# Designing a minibinder against Immunity protein 21

The target, Immunity protein 21 from Actinomycetes: MTVSWTHVGRLWTNGEPFLAVDAGLREAWRGSSDDQFDQVVDLGWQDTGIAVGTGRAVLVGGDGVVRDDSWIEVLTAQDGSIAVVQASGSRYPDTVADALRFPHTDDQVGEVLRVPSGVLALFSAAVDGAGAHSTPLAPARPGPVPLRHGPPSSLRVDPGLLLPVTATSFQLRVRWYTALDDDACFARWLLTPVRSTHM

The starting binder, 76 residues long: MSRERKRLIRAFILYHELKLRLYKKYGPEGISDVLTEDDIDEIIEDYVSHLDAEDREFIEKFLRRRFRYLLRHRRR

Co-folded model of the target and the binder:
């Protein structure tokens, strides 16, 4: 029996990473209006997250080696896992599928993400989480993986995403640039539910 | 749509356009290999020089931060 992934949305990066953060914390991020994106610019390559108000966000997307500006695909599994995939290649849906099946035992172990509100917000780290300097967040919607990876047809910034989740804590694992064949490559951020050891 | 959100959208469009112009001029990896952060700052200042002062300040900071991220976080 294989794990089945459901595509629930996509995000357009212009080369910057996205925050994945508890929706209850989104108003505390002022990437644009209070220049908090400078903190992201100053992070080292080993840093997988950043402070947001009284909590933390993790950074997803923005690998820069897979593609500078690209779609980032967001998928969920039945066990509550979340995958974020940045992929390139002429067989795009196959590359996304390969990224989802790729082993994660060698991945960089990141921090634990906490989502006490039960809703994960994903939005560009370069904007505010809410208010006049933010982009809208769209609800997650199941659907097929898109066939095309080309740029959006619009000159507007695409929405971020609101994703209801069934777990409140996730272990992050990161797979940076990984080549598959001549023109296929990906990077991947996996969020796997973890059990509370305090109860 | 608020004026601030329209300005933010404009900033993303201008970043995309400038980045593509620089890629065409310096090649696919040439931005990071040829240009320093100070070079990029000077290029940005000239690129946005025609904008109204309020929009220029915001967009110049936006572009500088994006190019800083691009230069500092490429993984090879």

The site consisted mostly of loops, plus a helical stretch where the target's Phe37, Val40 and Val41 lay beside the acidic Asp38 and Asp42. Binder helix 4 covered that stretch. Helix 1 lay across the target loops carrying Val127, His133 and Val157, and also reached the target's Asn14 and Asp68.

All structures and binding changes here were computed, and none was checked by experiment. Each variant was made from the best design so far, called the reference.

## 1. L8Q and I13V

If tested, L8Q with I13V would be expected to come out behind the reference. In helix 1, Leu8 had rested against the target's Val127, His133 and Ser134, and Ile13 against its Leu155. The variant could not be placed reliably. A polar glutamine and a shorter valine may both have weakened hydrophobic packing, but their effects were not separated.

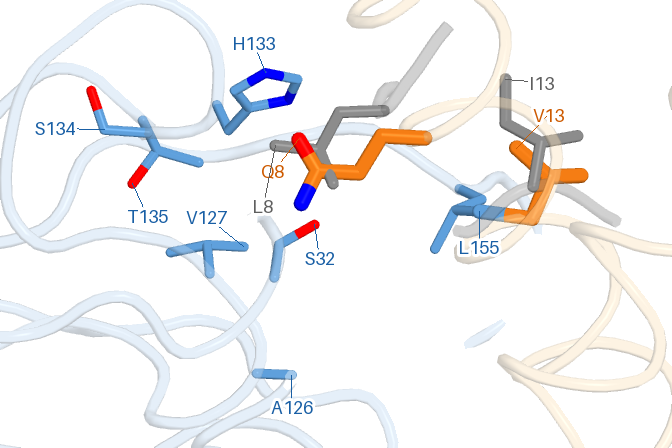
L8Q and I13V near target Val127, His133 and Leu155, with old side chains in gray, new ones in orange and target residues in blue. Only one of the repeated predictions is pictured each time, with dashes for its possible hydrogen bonds; the description keeps to bonds found in a majority of the models.

## 2. Y69K

Applied to the reference, Y69K was predicted to disfavor binding. Tyr69, on helix 4, had nestled between the target's Gly15, Glu16 and Pro17 and its Phe37, Val40 and Val41. No dependable binding mode emerged with lysine, whose flexible, charged chain probably suited this largely nonpolar patch poorly.

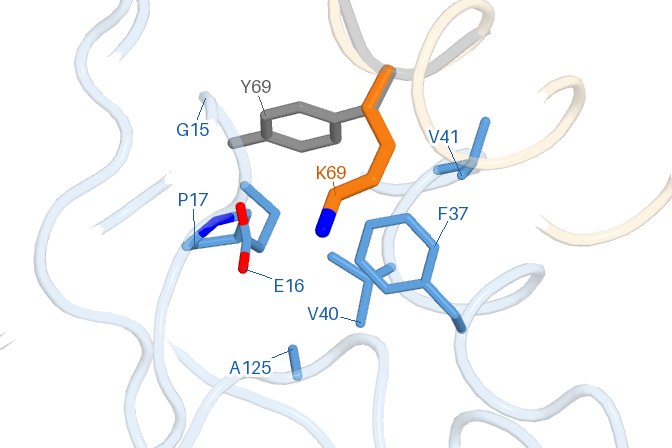
Y69K laid onto the reference pose, with target Pro17, Phe37, Val40 and Val41.

## 3. K19Y

The K19Y mutant was expected to bind about as well as the reference. Lys19, on helix 1, had hydrogen-bonded to the backbone of target Asn14. Tyrosine instead hydrogen-bonded to target Asp68 and lay against Asp68 and Asp69. This looked like an even trade, and the lysine stayed.

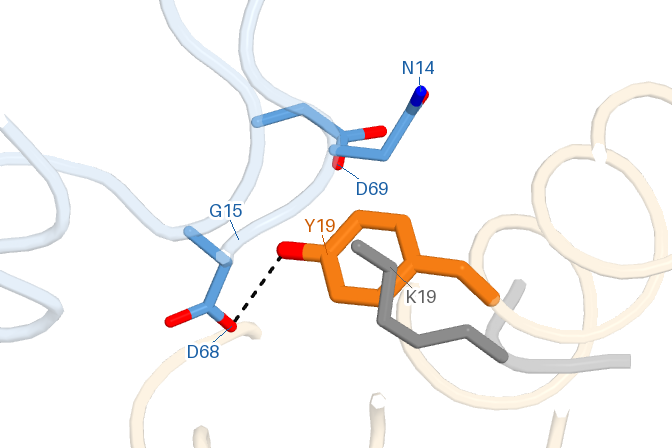
K19Y with target Asn14, Asp68 and Asp69.

## 4. H73I

With H73I in place, the modelled binder underperformed the reference. His73, on helix 4, had touched target Val41 and hydrogen-bonded to its backbone. An isoleucine side chain cannot form that bond, which may be why the variant had no well-defined position on the target.

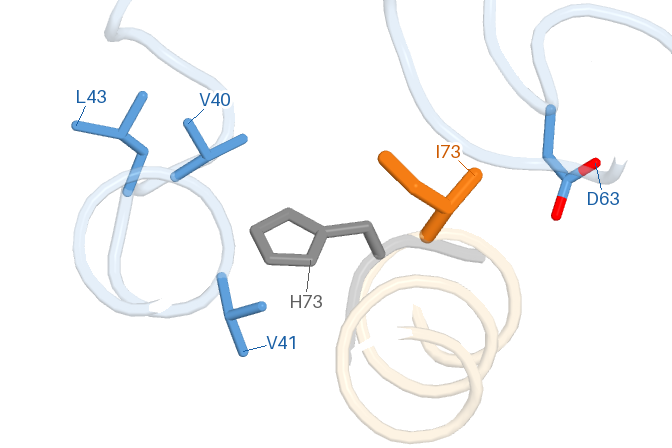
H73I with target Val40, Val41 and Leu43.

## 5. Y69V

Y69V probably impaired binding, according to the prediction. No trustworthy complex was obtained. Valine is hydrophobic, but was presumably too short to span the target's Pro17, Phe37 and Val41 as the tyrosine ring had. Its branched shape is also less comfortable in a helix.

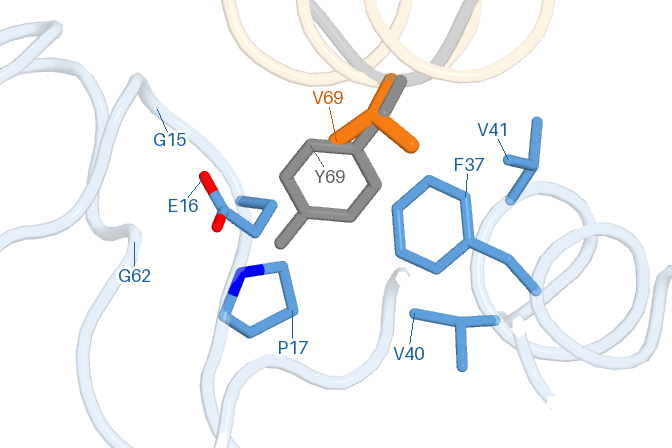
Y69V overlaid on the reference pose, with target Pro17, Phe37 and Val41.

## 6. Y69R

As a variant of the reference, Y69R was a weaker predicted binder. Its placement was uncertain too. Arginine offered length and a flat end group, with target Glu16 nearby as a possible partner. Taken with lysine and valine, the result suggested that the patch preferred an aromatic ring.

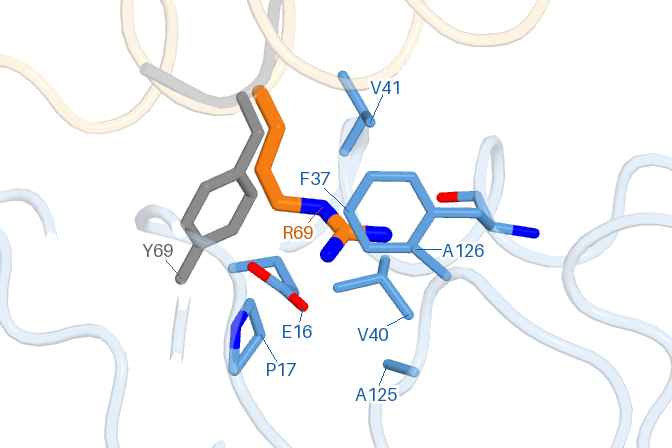
Y69R superimposed on the reference pose, with target Glu16, Pro17 and Phe37.

## 7. E4D and R5P

In a test, E4D with R5P would be expected to trail the reference. Early in helix 1, Glu4 had leaned on target Ala132 and His133, while Arg5 hydrogen-bonded to the target backbone at Gly131, Ala132 and Ser134. The variant found no convincing fit. Proline cannot donate hydrogen bonds and aspartate has less reach, so either could have contributed.

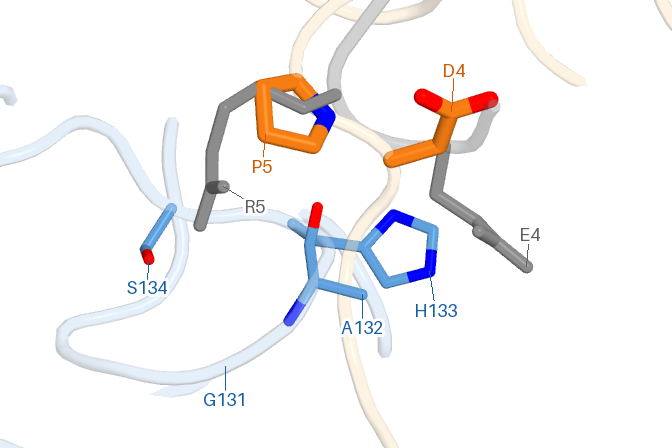
E4D and R5P laid onto the reference pose, with target Gly131 through Ser134.

## 8. R65H and L70H

Applied together, R65H and L70H disfavored binding in the computation. On helix 4, Arg65 had lain against target Phe37 and formed salt bridges with Asp35 and Asp38, whereas Leu70 only grazed target Asp68. With no reliable structure for the variant, the setback could not be assigned to either histidine.

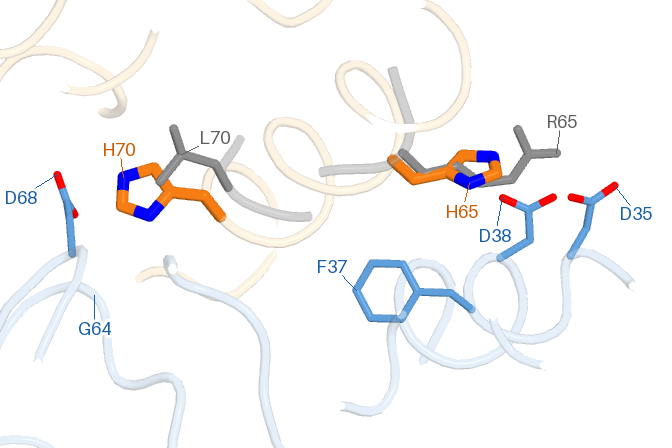
R65H and L70H with target Asp35, Phe37, Asp38 and Asp68.

## 9. R76E

The R76E mutant was predicted to bind less avidly than the reference. The binder's terminal Arg76 had merely brushed target Val65, and the variant's position was unresolved, so contacts did not explain the result. Adding negative charge near an acidic site was one possible cause.

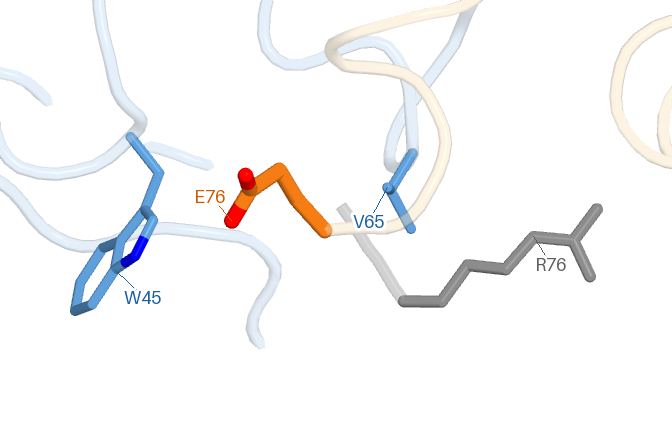
R76E overlaid on the reference pose, with target Trp45 and Val65.

## 10. K61N and R74V

With K61N and R74V in place, the binder was predicted to fall short of the reference. Lys61, on helix 4, had formed a salt bridge with target Asp35, and Arg74, in the tail, had scarcely reached target Val65. No clear binding mode remained. Losing positive charge at either position may have mattered.

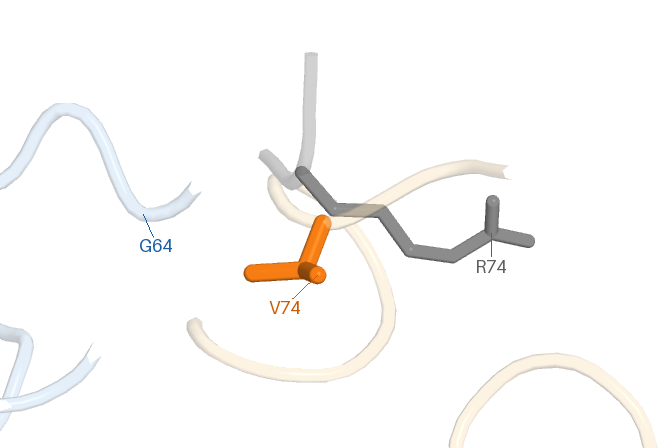
R74V with target Gly64.

## 11. R65W

R65W probably impaired binding, going by the model. The variant could not be positioned with confidence. Tryptophan could not keep the arginine's salt bridges to target Asp35 and Asp38, but its rigid bulk beside target Phe37 may equally have been the problem.

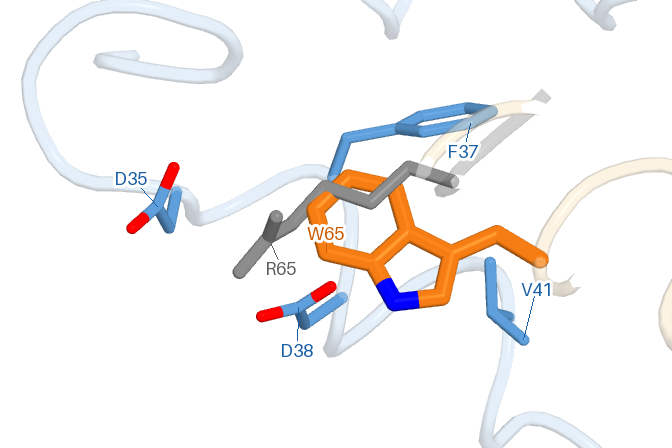
R65W with target Asp35, Phe37, Asp38 and Val41.

## 12. R66P

R66P was computed to be a weaker binder than the reference. Arg66 had rested against target Glu16 and Ala126, and the variant gave no credible complex. Proline lacks the backbone NH that a helix needs, so distortion of helix 4 was a likely cause, whatever the arginine itself contributed.

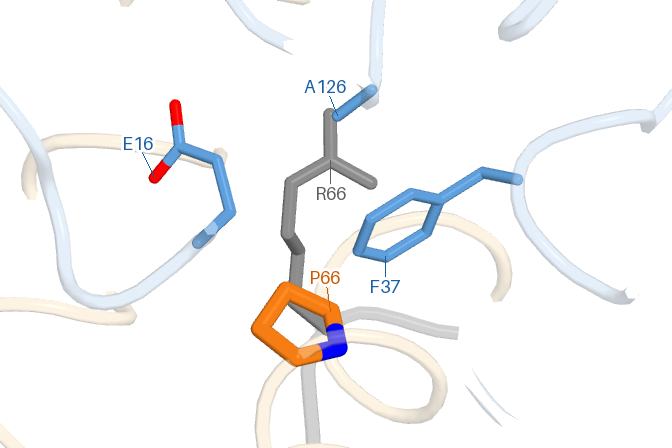
R66P with target Glu16, Phe37 and Ala126.

## 13. R7T

If tested, R7T would be expected to come out level with the reference. Neither residue at this helix 1 position held a steady target contact. Elsewhere, binder Arg75 gained contact with target Val65, while binder Arg5 lost its backbone bond to target Ala132 and binder Leu8 left target Ser134. These shifts apparently mattered little overall, and the starting design remained the reference.

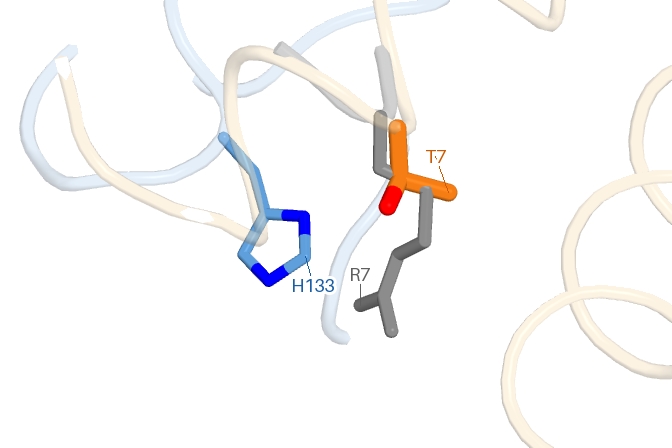
R7T with target His133.

## 14. P28K

Applied to the reference, P28K was predicted to favor binding strongly. Pro28, in helix 2, had made no lasting target contact, and lysine only just reached target Asp68. Binder Arg66 left target Ala126, met Phe37 and hydrogen-bonded to the Asn14 backbone. Binder Arg5 and Leu8 lost the same contacts as with R7T.

So light a touch hardly explained so large a gain. Removing proline may have steadied helix 2, and positive charge may have suited the acidic surface nearby. P28K was carried forward.

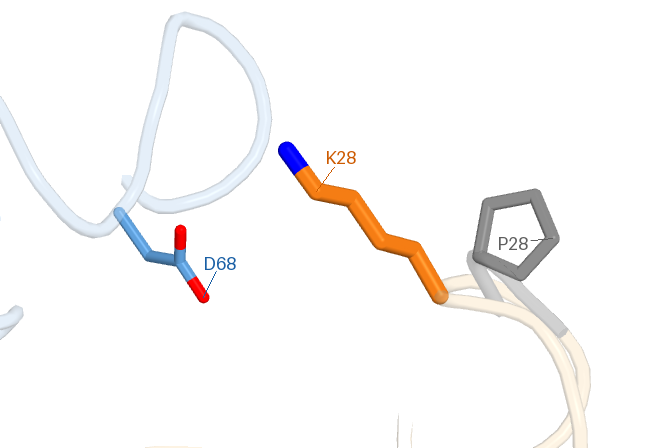
P28K with target Asp68.

## 15. F12I and R65S

The mutant with F12I and R65S was expected to bind far more avidly than the reference. In helix 1, Ile12 kept the phenylalanine's contact with target Val157 but not Val127. Ser65 gave up the salt bridges and only skimmed target Phe37, Asp38 and Val41. Binder His16 moved its hydrogen bond from target Asp69 to Asn14, binder Lys19 lost a salt bridge to Asp69, and binder Leu8 regained target Ser134.

Smaller side chains may have let the helices settle better, although neither replacement was tried alone. The Arg65 salt bridges were evidently dispensable in this setting. Both replacements joined the reference.

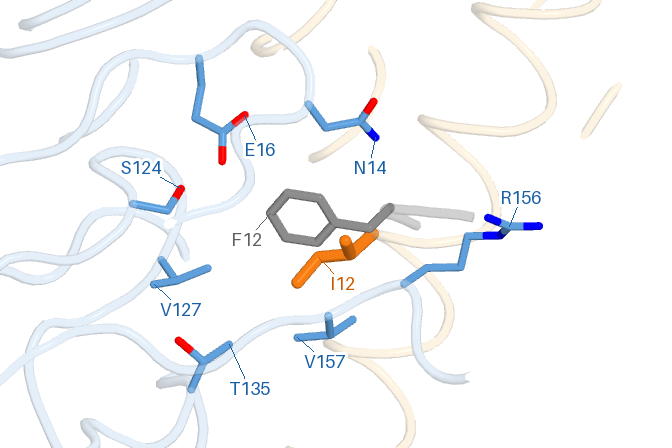
F12I with target Asn14, Val127 and Val157.

## 16. I12F and H73F

With I12F and H73F in place, the modelled binder fell far below the reference. Phe12 recovered target Val127, while Phe73 lost the histidine's bond to the target Val41 backbone and lay against target Trp45, Gly64 and Trp176. Binder His16 left target Asn14 for Leu155, and binder Leu8 again lost target Ser134.

The missing backbone bond echoed H73I, but restoring Phe12 may also have undone a favorable seating of helix 1. Neither replacement was kept.

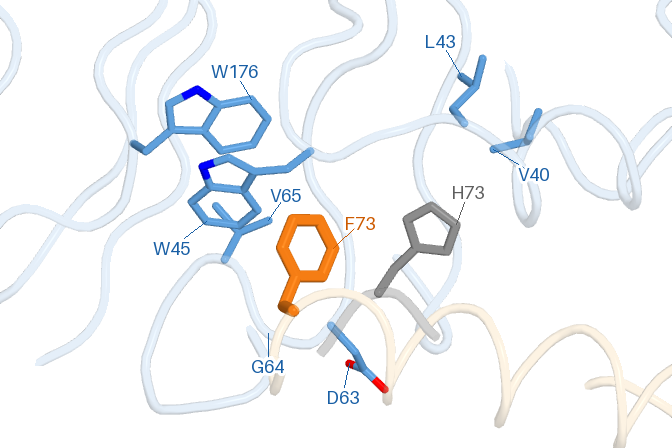
H73F with target Leu43, Trp45, Gly64 and Trp176.

## 17. R66N

R66N probably improved binding, by the prediction. Arg66 had formed a salt bridge with target Glu16, bonded to the Asn14 backbone and contacted Phe37 and Ala126. Asparagine made only glancing contacts. However, binder Ser65 now met target Phe37 and hydrogen-bonded to Asp38, and binder Leu70 settled against target Asp68. The shorter residue may have let its neighbors fit more closely without disrupting the helix as proline would. R66N was carried forward.

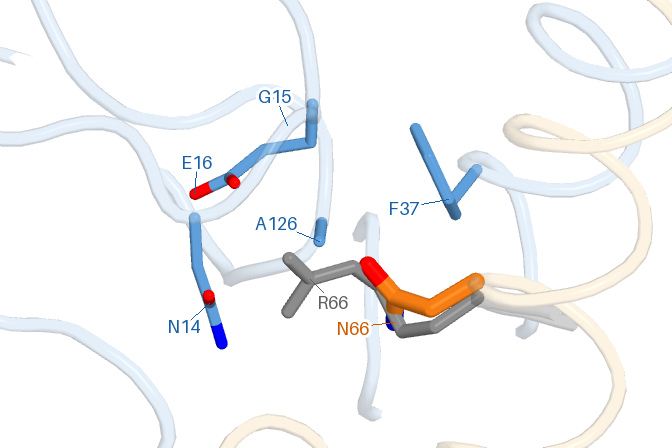
R66N with target Asn14, Glu16, Phe37 and Ala126.

## 18. F62I

As a variant of the reference, F62I was a weaker predicted binder. Phe62, on helix 4, had rested on target Ala126. Isoleucine touched target Ser32 instead, and binder Ser65 lost its hydrogen bond to target Asp38. The ring may have helped hold this part of the helix in position, and it was retained.

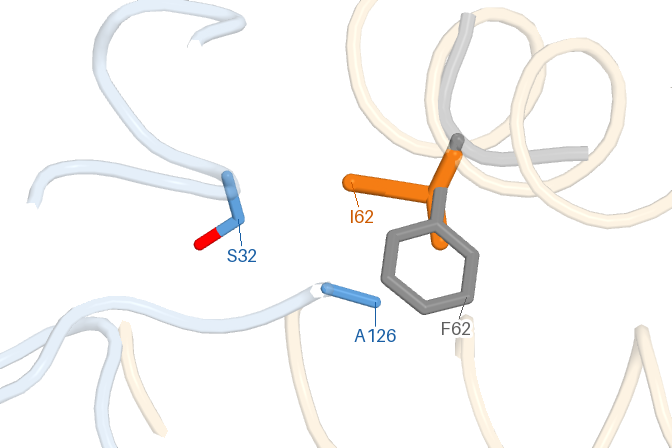
F62I with target Ser32 and Ala126.

## The final design and what the target wants

The best design was variant 17, which carried F12I, P28K, R65S and R66N and was predicted to bind far better than the start.

Its sequence: MSRERKRLIRAIILYHELKLRLYKKYGKEGISDVLTEDDIDEIIEDYVSHLDAEDREFIEKFLRSNFRYLLRHRRR

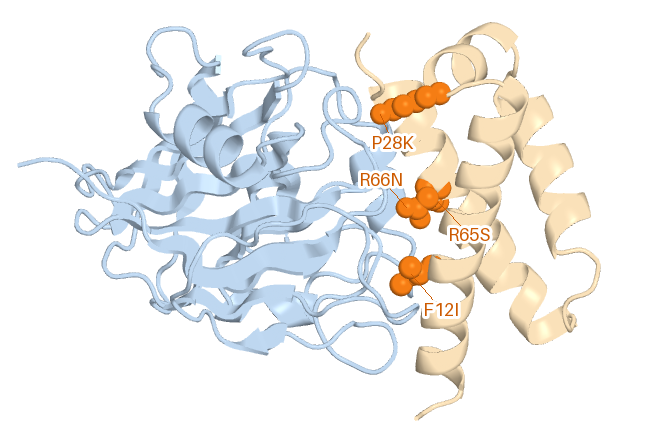
The final complex, with the target in pale blue, the binder in pale orange and the side chains changed from the start as orange spheres.

On binder helix 4, the predictions favored an aromatic Tyr69 against the target's Pro17, Phe37, Val40 and Val41, a Phe62 ring on its Ala126, and a His73 able to hydrogen-bond to its Val41 backbone. They also favored small polar residues at binder positions 65 and 66, although Ser65 was only introduced alongside Ile12.

On helix 1, the favored design set aliphatic Leu8, Ile12 and Ile13 against target Val127, Val157 and Leu155, respectively. Positive and hydrogen-bonding groups met the target's acids. In the confidently modelled final complex, binder Lys19 and Lys28 formed salt bridges with target Asp68, binder Tyr23 hydrogen-bonded to it, and binder Arg72 paired with target Asp42. Tyr23 and Arg72 were never varied, and tyrosine had served about as well at position 19.

The predictions argued against charged or small residues at binder position 69, nonpolar replacements for His73, isoleucine at 62, tryptophan at 65, proline within helix 4 and an acidic final residue.